The target is the sulfur carrier protein ThiS from Bacteroidota.

Target sequence: MEVLVNNELYAVQQGTTIAALLQFIQITTHKGIAVAINNQVIPKASWADKPLNNADNVTIIRATQGG

Starting nanobody, numbered sequentially along the chain: QVQLQESGGGLVQPGGSLRLSCAASGFSFSTHDTGWFRQAPGKEREFVAASPRRSGTTNYADSVKGRFTISTDNAKNTVYLQMNSLNSGDTAVYYCAASPRHIVDPGVASFYDYWGQGTQVTVSS

The predicted pose of the binder on its target:
């Protein structure tokens, strides 16, 4: 199946979770990271258990903390 | 037009080495994920090795870990498979494969969009 991640196509197996996707793309720290699927923010507590679906539009947002 | 062309196959003795090459036209390996697969007669095509375009993290089938090395030369637009300590179980046609998509599970052949014609590797005593 395919998903979009920040507008790039990814080929993933059915049942791939948000956490597995993040590990694949080598996000080594989750601090300041938010994930939305189809414009709905998914809480970090759900990342290990939230499977992706075909054609999901995944947005990974890195927040920068101002001074 | 996208094409992949493998070369470097041949007959080798057990314990020997070969280096396979895969040259690409119509795209750059810097923008594509790449994999090597092999198929022995009467068997299903099996995963050998994969290299994502930008991370440098490579993946290998358990049967080849420590013996095979995948590498990329972007200046020559060529991917290599260095095969050391070859044995009769390595006899197969070897295929280069690539995809413009990011491939999360590199062992799944159906995720690769482009395939070469294959090069024969034969290991015999």
């Amino acid at each position: 199946m395919e998903v979009l991640v920040n507008n790039e196509l990814y080929a993933v197996q059915q049942g791939t979770t948000i956490a597995a996707l993040l590990q694949f793309i080598q996000i080594t720290t989750h601090k300041g990271i938010a994930v939305a699927i189809n414009n709905q923010v998914i809480p970090k507590a759900s990342w290990a258990d939230k499977p992706l679906n075909n054609a999901d539009n995944v947005t990974i947002i890195r927040a920068t903390q101002g001074g | 037009q996208v094409q992949l062309q493998e070369s470097g196959g041949g007959l080798v003795q057990p314990g020997g080495s070969l280096r396979l090459s895969c040259a690409a036209s119509g795209f750059s390996f810097s923008t594509h994920d790449t994999g090597w697969f092999r198929q022995a007669p009467g068997k299903e095509r099996e995963f050998v090795a994969a290299s994502p375009r930008r991370s440098g993290t490579t993946n290998y089938a358990d049967s080849v870990k420590g013996r095979f090395t995948i590498s990329t030369d972007n200046a020559k637009n060529t991917v290599y498979l260095q095969m050391n300590s070859l044995n009769s179980g390595d006899t197969a046609v070897y295929y280069c494969a690539a995809s413009p998509r990011h491939i999360v599970d590199p062992g799944v052949a159906s995720f690769y969009d482009y395939w070469g014609q294959g090069t024969q590797v034969t290991v015999s005593s």

Every structure and binding effect described here is predicted by computation, not measured.

## Variant 1

What do Pro52Arg in the binder's CDR2 and Ile103Val and Ala109Arg in its CDR3 do? Predicted affinity is about unchanged. Arg52 packs against target Phe24, where proline had no stable contact. Position 103 still only grazes target Ala11 and Phe24, and 109 stays out of contact. The starting design remains the best so far.

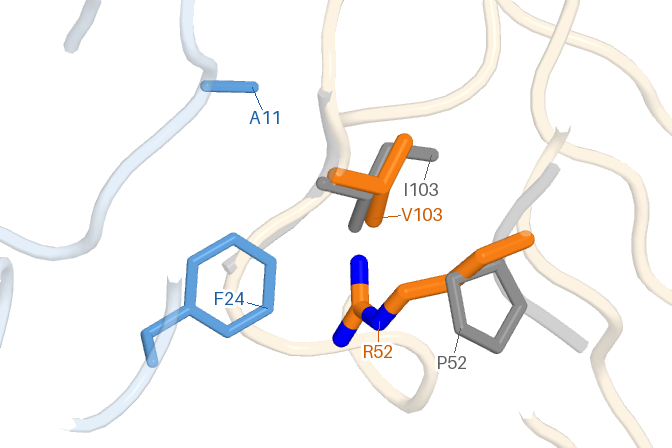
Ile103Val and Pro52Arg near target Ala11 and Phe24, with old side chains gray, new ones orange and target residues blue. Here and below, any dashes link polar atoms that lie close in one sampled model; the text follows the consensus of the predictions, so the two can differ.

## Variant 2

How about His102Phe, Asp105Glu and Val108Ile, all in CDR3? Predicted binding holds level, and the swaps are not kept. Phe102 preserves the backbone hydrogen bonds to target Leu9 and Ala11 but trades a hydrogen bond to Glu8 for packing. Glu105 loses its hydrogen bond to target Gln13 and reaches Phe24, while Ile108 still rests on Gln13. Binder Arg54 gains a hydrogen bond to target Tyr10, so the changes may offset one another.

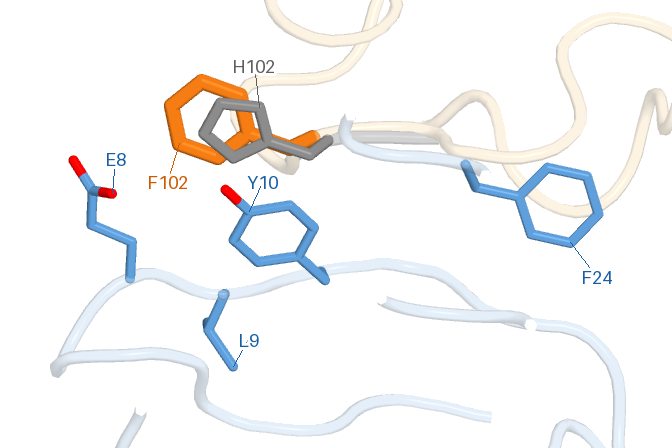
His102Phe with target Glu8, Leu9, Tyr10 and Phe24.

## Variant 3

What follows from Arg101Ile, Val104Ile and Phe111Val in CDR3? The result is a large predicted loss, with no reliable placement of the binder. Arg101 had formed a salt bridge with target Glu2, Val104 had nestled among target Tyr10, Ala11, Val12 and Phe24, and Phe111 had covered target residues 11 to 13. Isoleucine cannot supply that charge, though any of the swaps could be responsible.

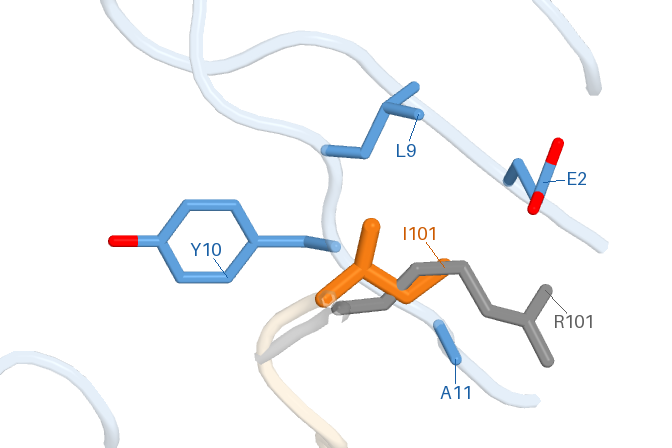
Arg101Ile, laid onto the earlier pose, near target Glu2 and Leu9.

## Variant 4

And Arg101Trp with Ile103Val and Phe111Ala? Predicted affinity is far lower, and the complex is too uncertain to read. Ile103Val was tolerated in variant 1, so suspicion falls on removing the charge facing target Glu2 and the ring lying over target Ala11, Val12 and Gln13.

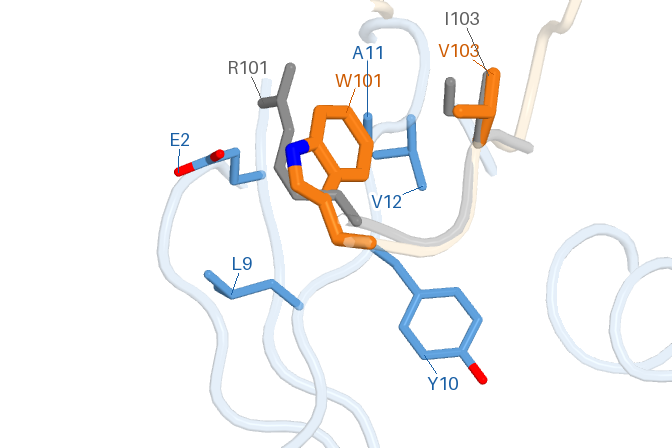
Arg101Trp and Ile103Val, laid onto the earlier pose, near target Glu2, Leu9 and Ala11.

## Variant 5

What happens with Ser28Thr in CDR1, plus Asp105Gln and Val108Ile? They bring a large predicted gain, and all three are carried forward in the best design so far. Asp105 had hydrogen-bonded to target Gln13; Gln105 bonds to that residue's backbone and also to Thr16. A longer, neutral amide can both donate and accept hydrogen bonds, which plausibly suits this loop. Ile108 still packs on target Gln13, Thr28 makes no lasting contact, and binder His102 now meets target Phe24. No swap is tested alone, so the credit is shared.

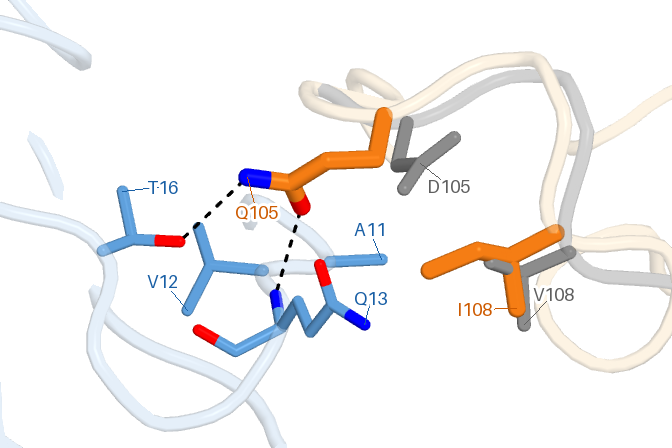
Asp105Gln and Val108Ile with target Gln13 and Thr16.

## Variant 6

Where do Ser55Asn in CDR2, Arg101Leu and His102Arg lead? Predicted binding is much weaker. Leu101 keeps the packing on target Glu2, Leu9 and Ala11 but loses the salt bridge, suggesting that the charge matters. Arg102 gives up the hydrogen bond to target Glu8 and the contact with Phe24, and Asn55 loses a faint touch on target Gln26. Binder Val104 also loses its backbone bond to target Ala11.

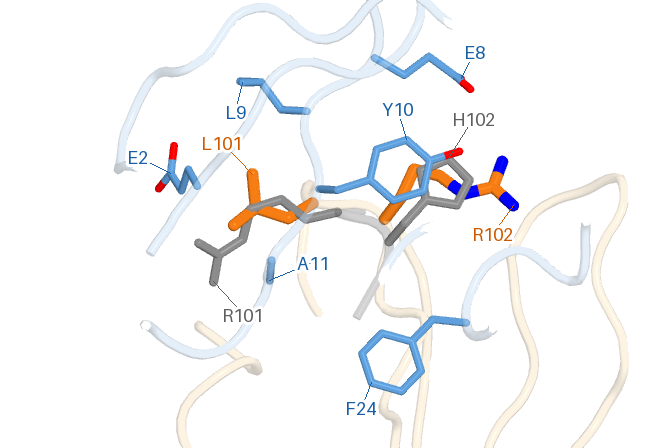
His102Arg and Arg101Leu with target Glu2, Glu8, Leu9 and Phe24.

## Variant 7

What about Ser55Thr and Thr57Val in CDR2, with Phe111Gly? The combination is computed to be strongly unfavorable. Thr55 now packs on target Gln26, but Val57, lacking a hydroxyl, loses the hydrogen bond to it. Gly111 merely brushes target Ala11, where the ring had covered three residues, probably a substantial cost.

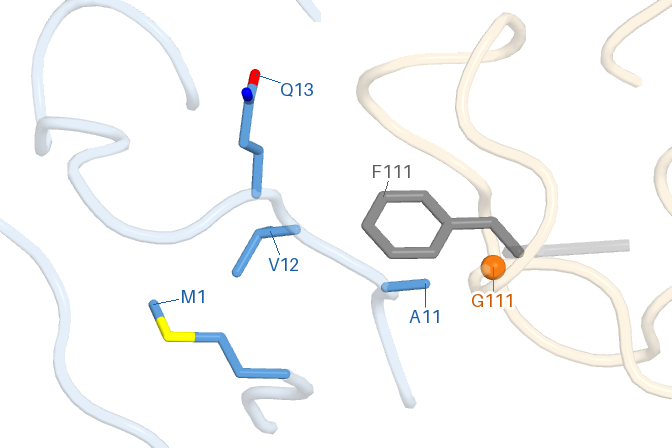
Phe111Gly with target Ala11, Val12 and Gln13.

## Variant 8

How does the binder take Arg101Val, His102Tyr and Gln105Tyr? Predicted affinity falls sharply, and no dependable pose emerges. The swaps replace the side chains that bonded to target Glu2, Glu8, Gln13 and Thr16. Valine has no charge, and the bulky tyrosines may not reproduce the earlier hydrogen bond geometry.

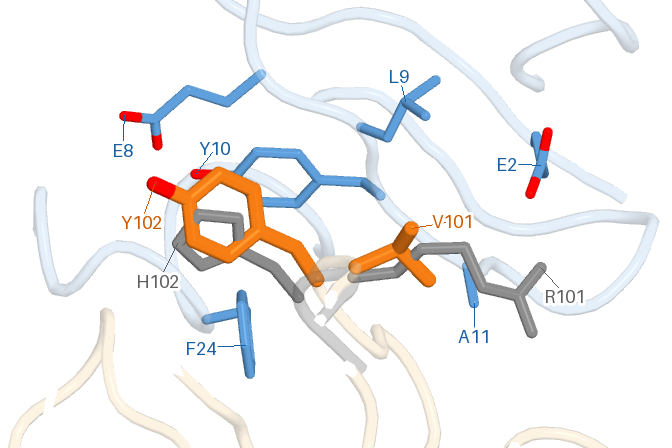
His102Tyr and Arg101Val, laid onto the earlier pose, near target Glu2, Glu8 and Tyr10.

## Variant 9

What comes of Ser55Asp, His102Arg and Phe111Met? There is a large predicted loss, which the contacts do not readily explain. Arg102 forms a salt bridge with target Glu8 and keeps its backbone bonds, though it leaves Phe24. Met111 touches the same target residues as phenylalanine, and Asp55 loses only a marginal contact with target Gln26. An added salt bridge does not guarantee a predicted gain.

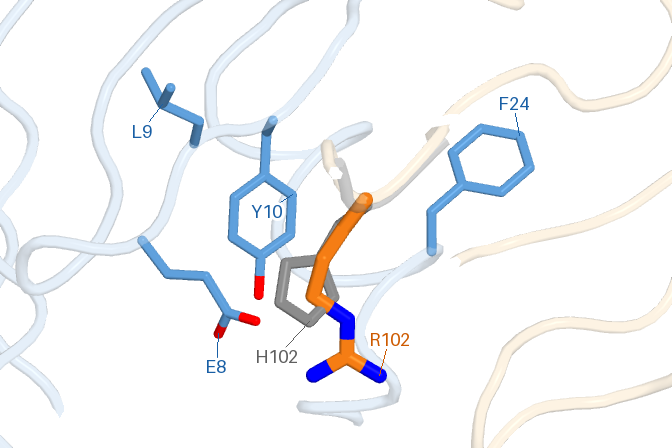
His102Arg with target Glu8, Tyr10 and Phe24.

## Variant 10

What if Pro52Arg and Ile103Val return, this time with Thr57Ile? Predicted affinity is higher, and the three swaps join the best design so far. Unlike proline, Arg52 packs on target Phe24 and hydrogen-bonds to its backbone. Ile57 exchanges a hydrogen bond to target Gln26 for packing, Val103 stays peripheral, and binder Val104 packs on target Ala11. Arg52 lacked that backbone bond in variant 1, so its value may depend on Ile57 or on the swaps kept since.

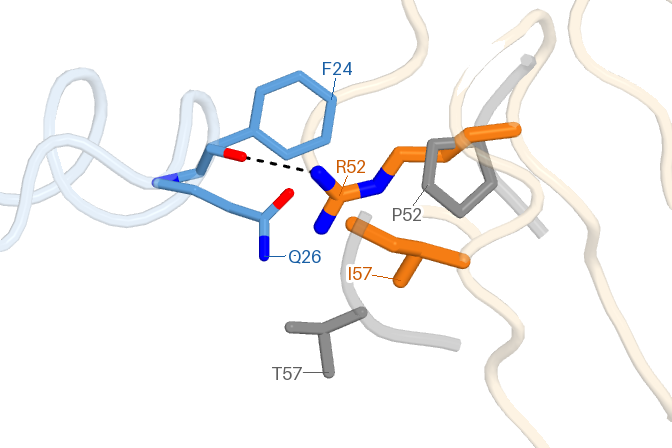
Pro52Arg and Thr57Ile with target Phe24 and Gln26.

## Variant 11

How do Arg52Lys, Ile57Pro and Arg101Lys compare? Predicted binding is far weaker. Lys101 preserves the packing and the salt bridge to target Glu2, but Lys52 and Pro57 let go of target Phe24 and Gln26. Binder Gln105 also loses its bonds to target Thr16 and the Gln13 backbone. Positive charge alone seems insufficient at 52, although the proline could be disturbing the whole loop.

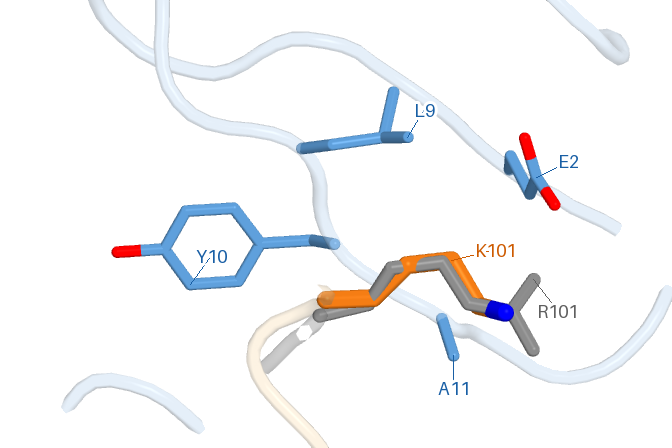
Arg101Lys with target Glu2, Leu9 and Ala11.

## Variant 12

What is the effect of Arg54Phe in CDR2, with Val104Phe and Gln105Asn? The predicted loss is large, and the binder's position becomes uncertain. Arg54 had only skimmed target Glu8. Val104, however, was surrounded by target Tyr10, Ala11, Val12 and Phe24, where a ring may not fit. Asparagine may also be too short to link target Gln13 and Thr16.

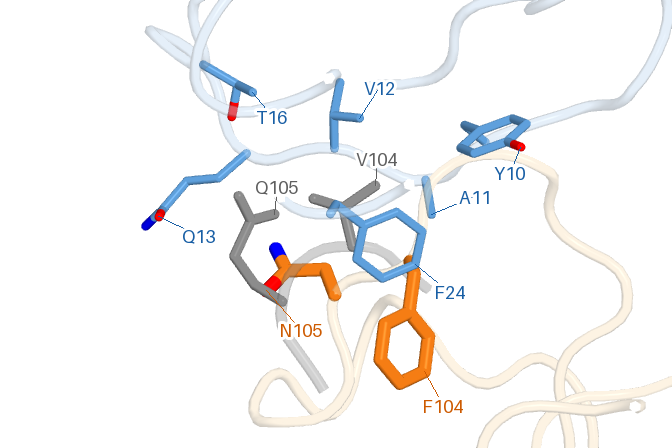
Val104Phe and Gln105Asn, laid onto the earlier pose, near target Tyr10, Gln13, Thr16 and Phe24.

## Variant 13

What if Arg52Pro, Val103Ile and Gln105Asp restore three starting residues? Predicted affinity is much lower. Pro52 loses target Phe24, and Asp105 still bonds to target Gln13 but no longer to its backbone or to Thr16. Position 103 remains marginal, while binder His102 and Val104 lose packing on target Phe24 and Tyr10, respectively. This supports a role for Arg52 and Gln105 without separating them.

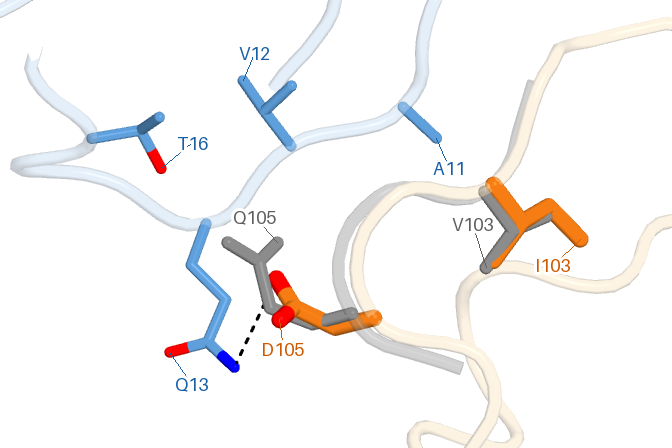
Gln105Asp and Val103Ile with target Ala11, Gln13 and Thr16.

## Variant 14

How do Ile57Ser, Arg101Tyr and Phe111His fare? They are computed to be highly unfavorable, leaving no trustworthy pose. Serine offers less surface to target Gln26, tyrosine cannot form the salt bridge with Glu2, and histidine brings a more polar ring to Ala11 and Val12. Each is a possible cause.

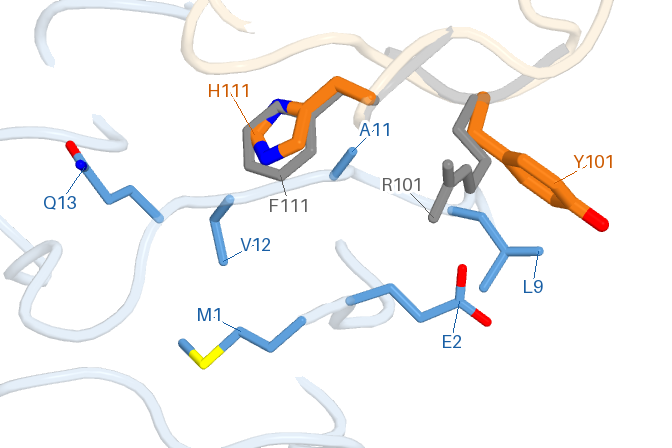
Phe111His and Arg101Tyr, laid onto the earlier pose, near target Glu2, Ala11 and Val12.

## Variant 15

What do Arg54Ser, His102Arg and Val103Pro bring? Predicted binding weakens greatly, and the model cannot settle on a placement. Arg54 and Val103 had little target contact, but 103 lies between binder residues whose backbones bond to target Leu9 and Ala11. Proline could distort that stretch, although Arg102 has also accompanied predicted losses without it.

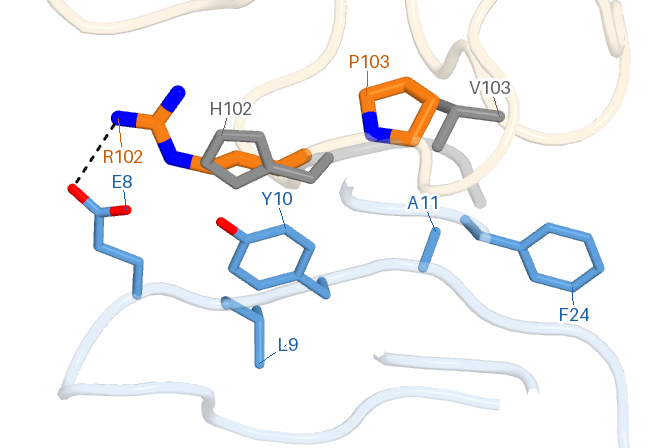
His102Arg and Val103Pro with target Glu8, Leu9, Tyr10 and Ala11.

## Variant 16

And His102Tyr, Gln105Arg and Phe111Trp together? Predicted affinity is far lower, with no credible arrangement of the complex. All three enlarge side chains that already met the target, at Glu8 and Tyr10, at Gln13 and Thr16, and at Ala11 and Val12. Crowding is one possible reason.

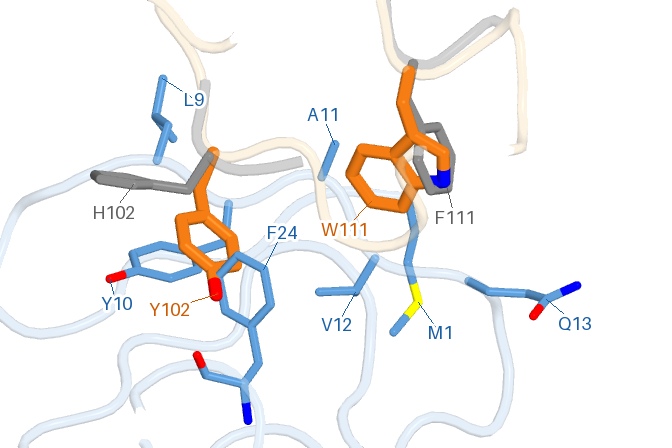
His102Tyr and Phe111Trp, laid onto the earlier pose, near target Tyr10, Ala11, Val12 and Gln13.

## Variant 17

What changes with Ile57Leu, Arg101Lys and Phe111Lys? Predicted binding is weaker. Leu57 still packs on target Gln26, and Lys101 keeps the salt bridge to target Glu2. Lys111 hydrogen-bonds to the backbone of target Val12 but packs only on Ala11, a contact binder Val104 loses. The new bond may not make up for the ring's broader coverage.

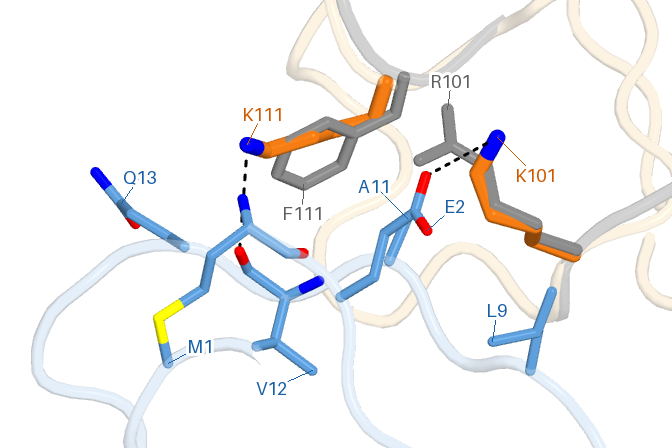
Arg101Lys and Phe111Lys with target Glu2, Ala11, Val12 and Gln13.

## Variant 18

How about Arg52Gln, Ile108Val and Phe111Asn? The outcome is a predicted loss. Gln52 scarcely reaches target Phe24 and lacks the backbone bond, while Asn111 retains only target Ala11. Val108 still meets target Gln13, and binder Arg101 adds packing on target Tyr10. The thinner contacts at 52 and 111 are the likelier causes.

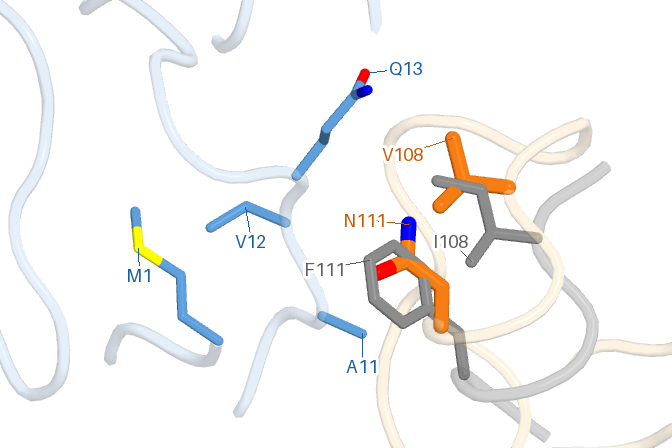
Phe111Asn and Ile108Val with target Ala11, Val12 and Gln13.

## Variant 19

What results from Arg54Phe, Val104Asn and Phe111Trp? The predicted loss is large, and no pose can be relied on. Asn104 would put a polar amide among target Tyr10, Ala11, Val12 and Phe24, a largely nonpolar patch. The other two swaps also appeared in earlier variants with uncertain poses, so the cause stays open.

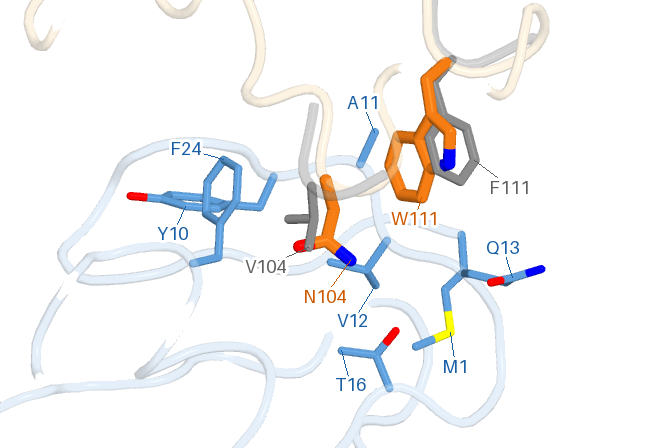
Val104Asn and Phe111Trp, laid onto the earlier pose, near target Tyr10, Ala11, Val12 and Phe24.

## The resulting design

The best design overall is variant 10, carrying Ser28Thr, Pro52Arg, Thr57Ile, Ile103Val, Asp105Gln and Val108Ile. Its predicted binding is much stronger than that of the start, and its interface is modelled with moderate confidence.

Final sequence: QVQLQESGGGLVQPGGSLRLSCAASGFTFSTHDTGWFRQAPGKEREFVAASRRRSGITNYADSVKGRFTISTDNAKNTVYLQMNSLNSGDTAVYYCAASPRHVVQPGIASFYDYWGQGTQVTVSS

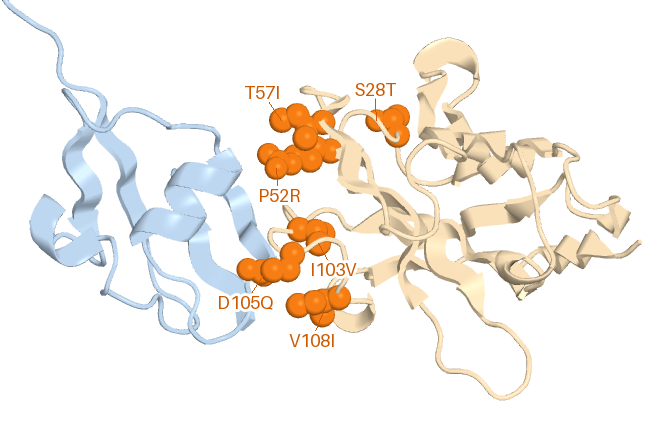
The final complex, with the target pale blue, the binder pale orange and the side chains that differ from the start as orange spheres.

## What ThiS wants from a binder

The predictions favor a CDR3 lying along the target's strand, with the backbones of binder residues 102 and 104 bonded to target Leu9 and Ala11. They favor arginine at 101 opposite target Glu2, histidine at 102 against Glu8 and Tyr10, a compact valine at 104 beside Val12 and Phe24, and phenylalanine at 111 across Ala11, Val12 and Gln13. Glutamine at 105 links target Gln13 and Thr16, with Ile108 also packing on Gln13. In CDR2, they favor arginine at 52 against target Phe24, together with isoleucine at 57 against Gln26.

The predictions argue against removing the charge at binder position 101, placing arginine at 102 or proline at 57 or 103, putting a bulkier or polar residue at 104, and replacing Phe111. Since the swaps always come in threes, these preferences are inferred from combinations.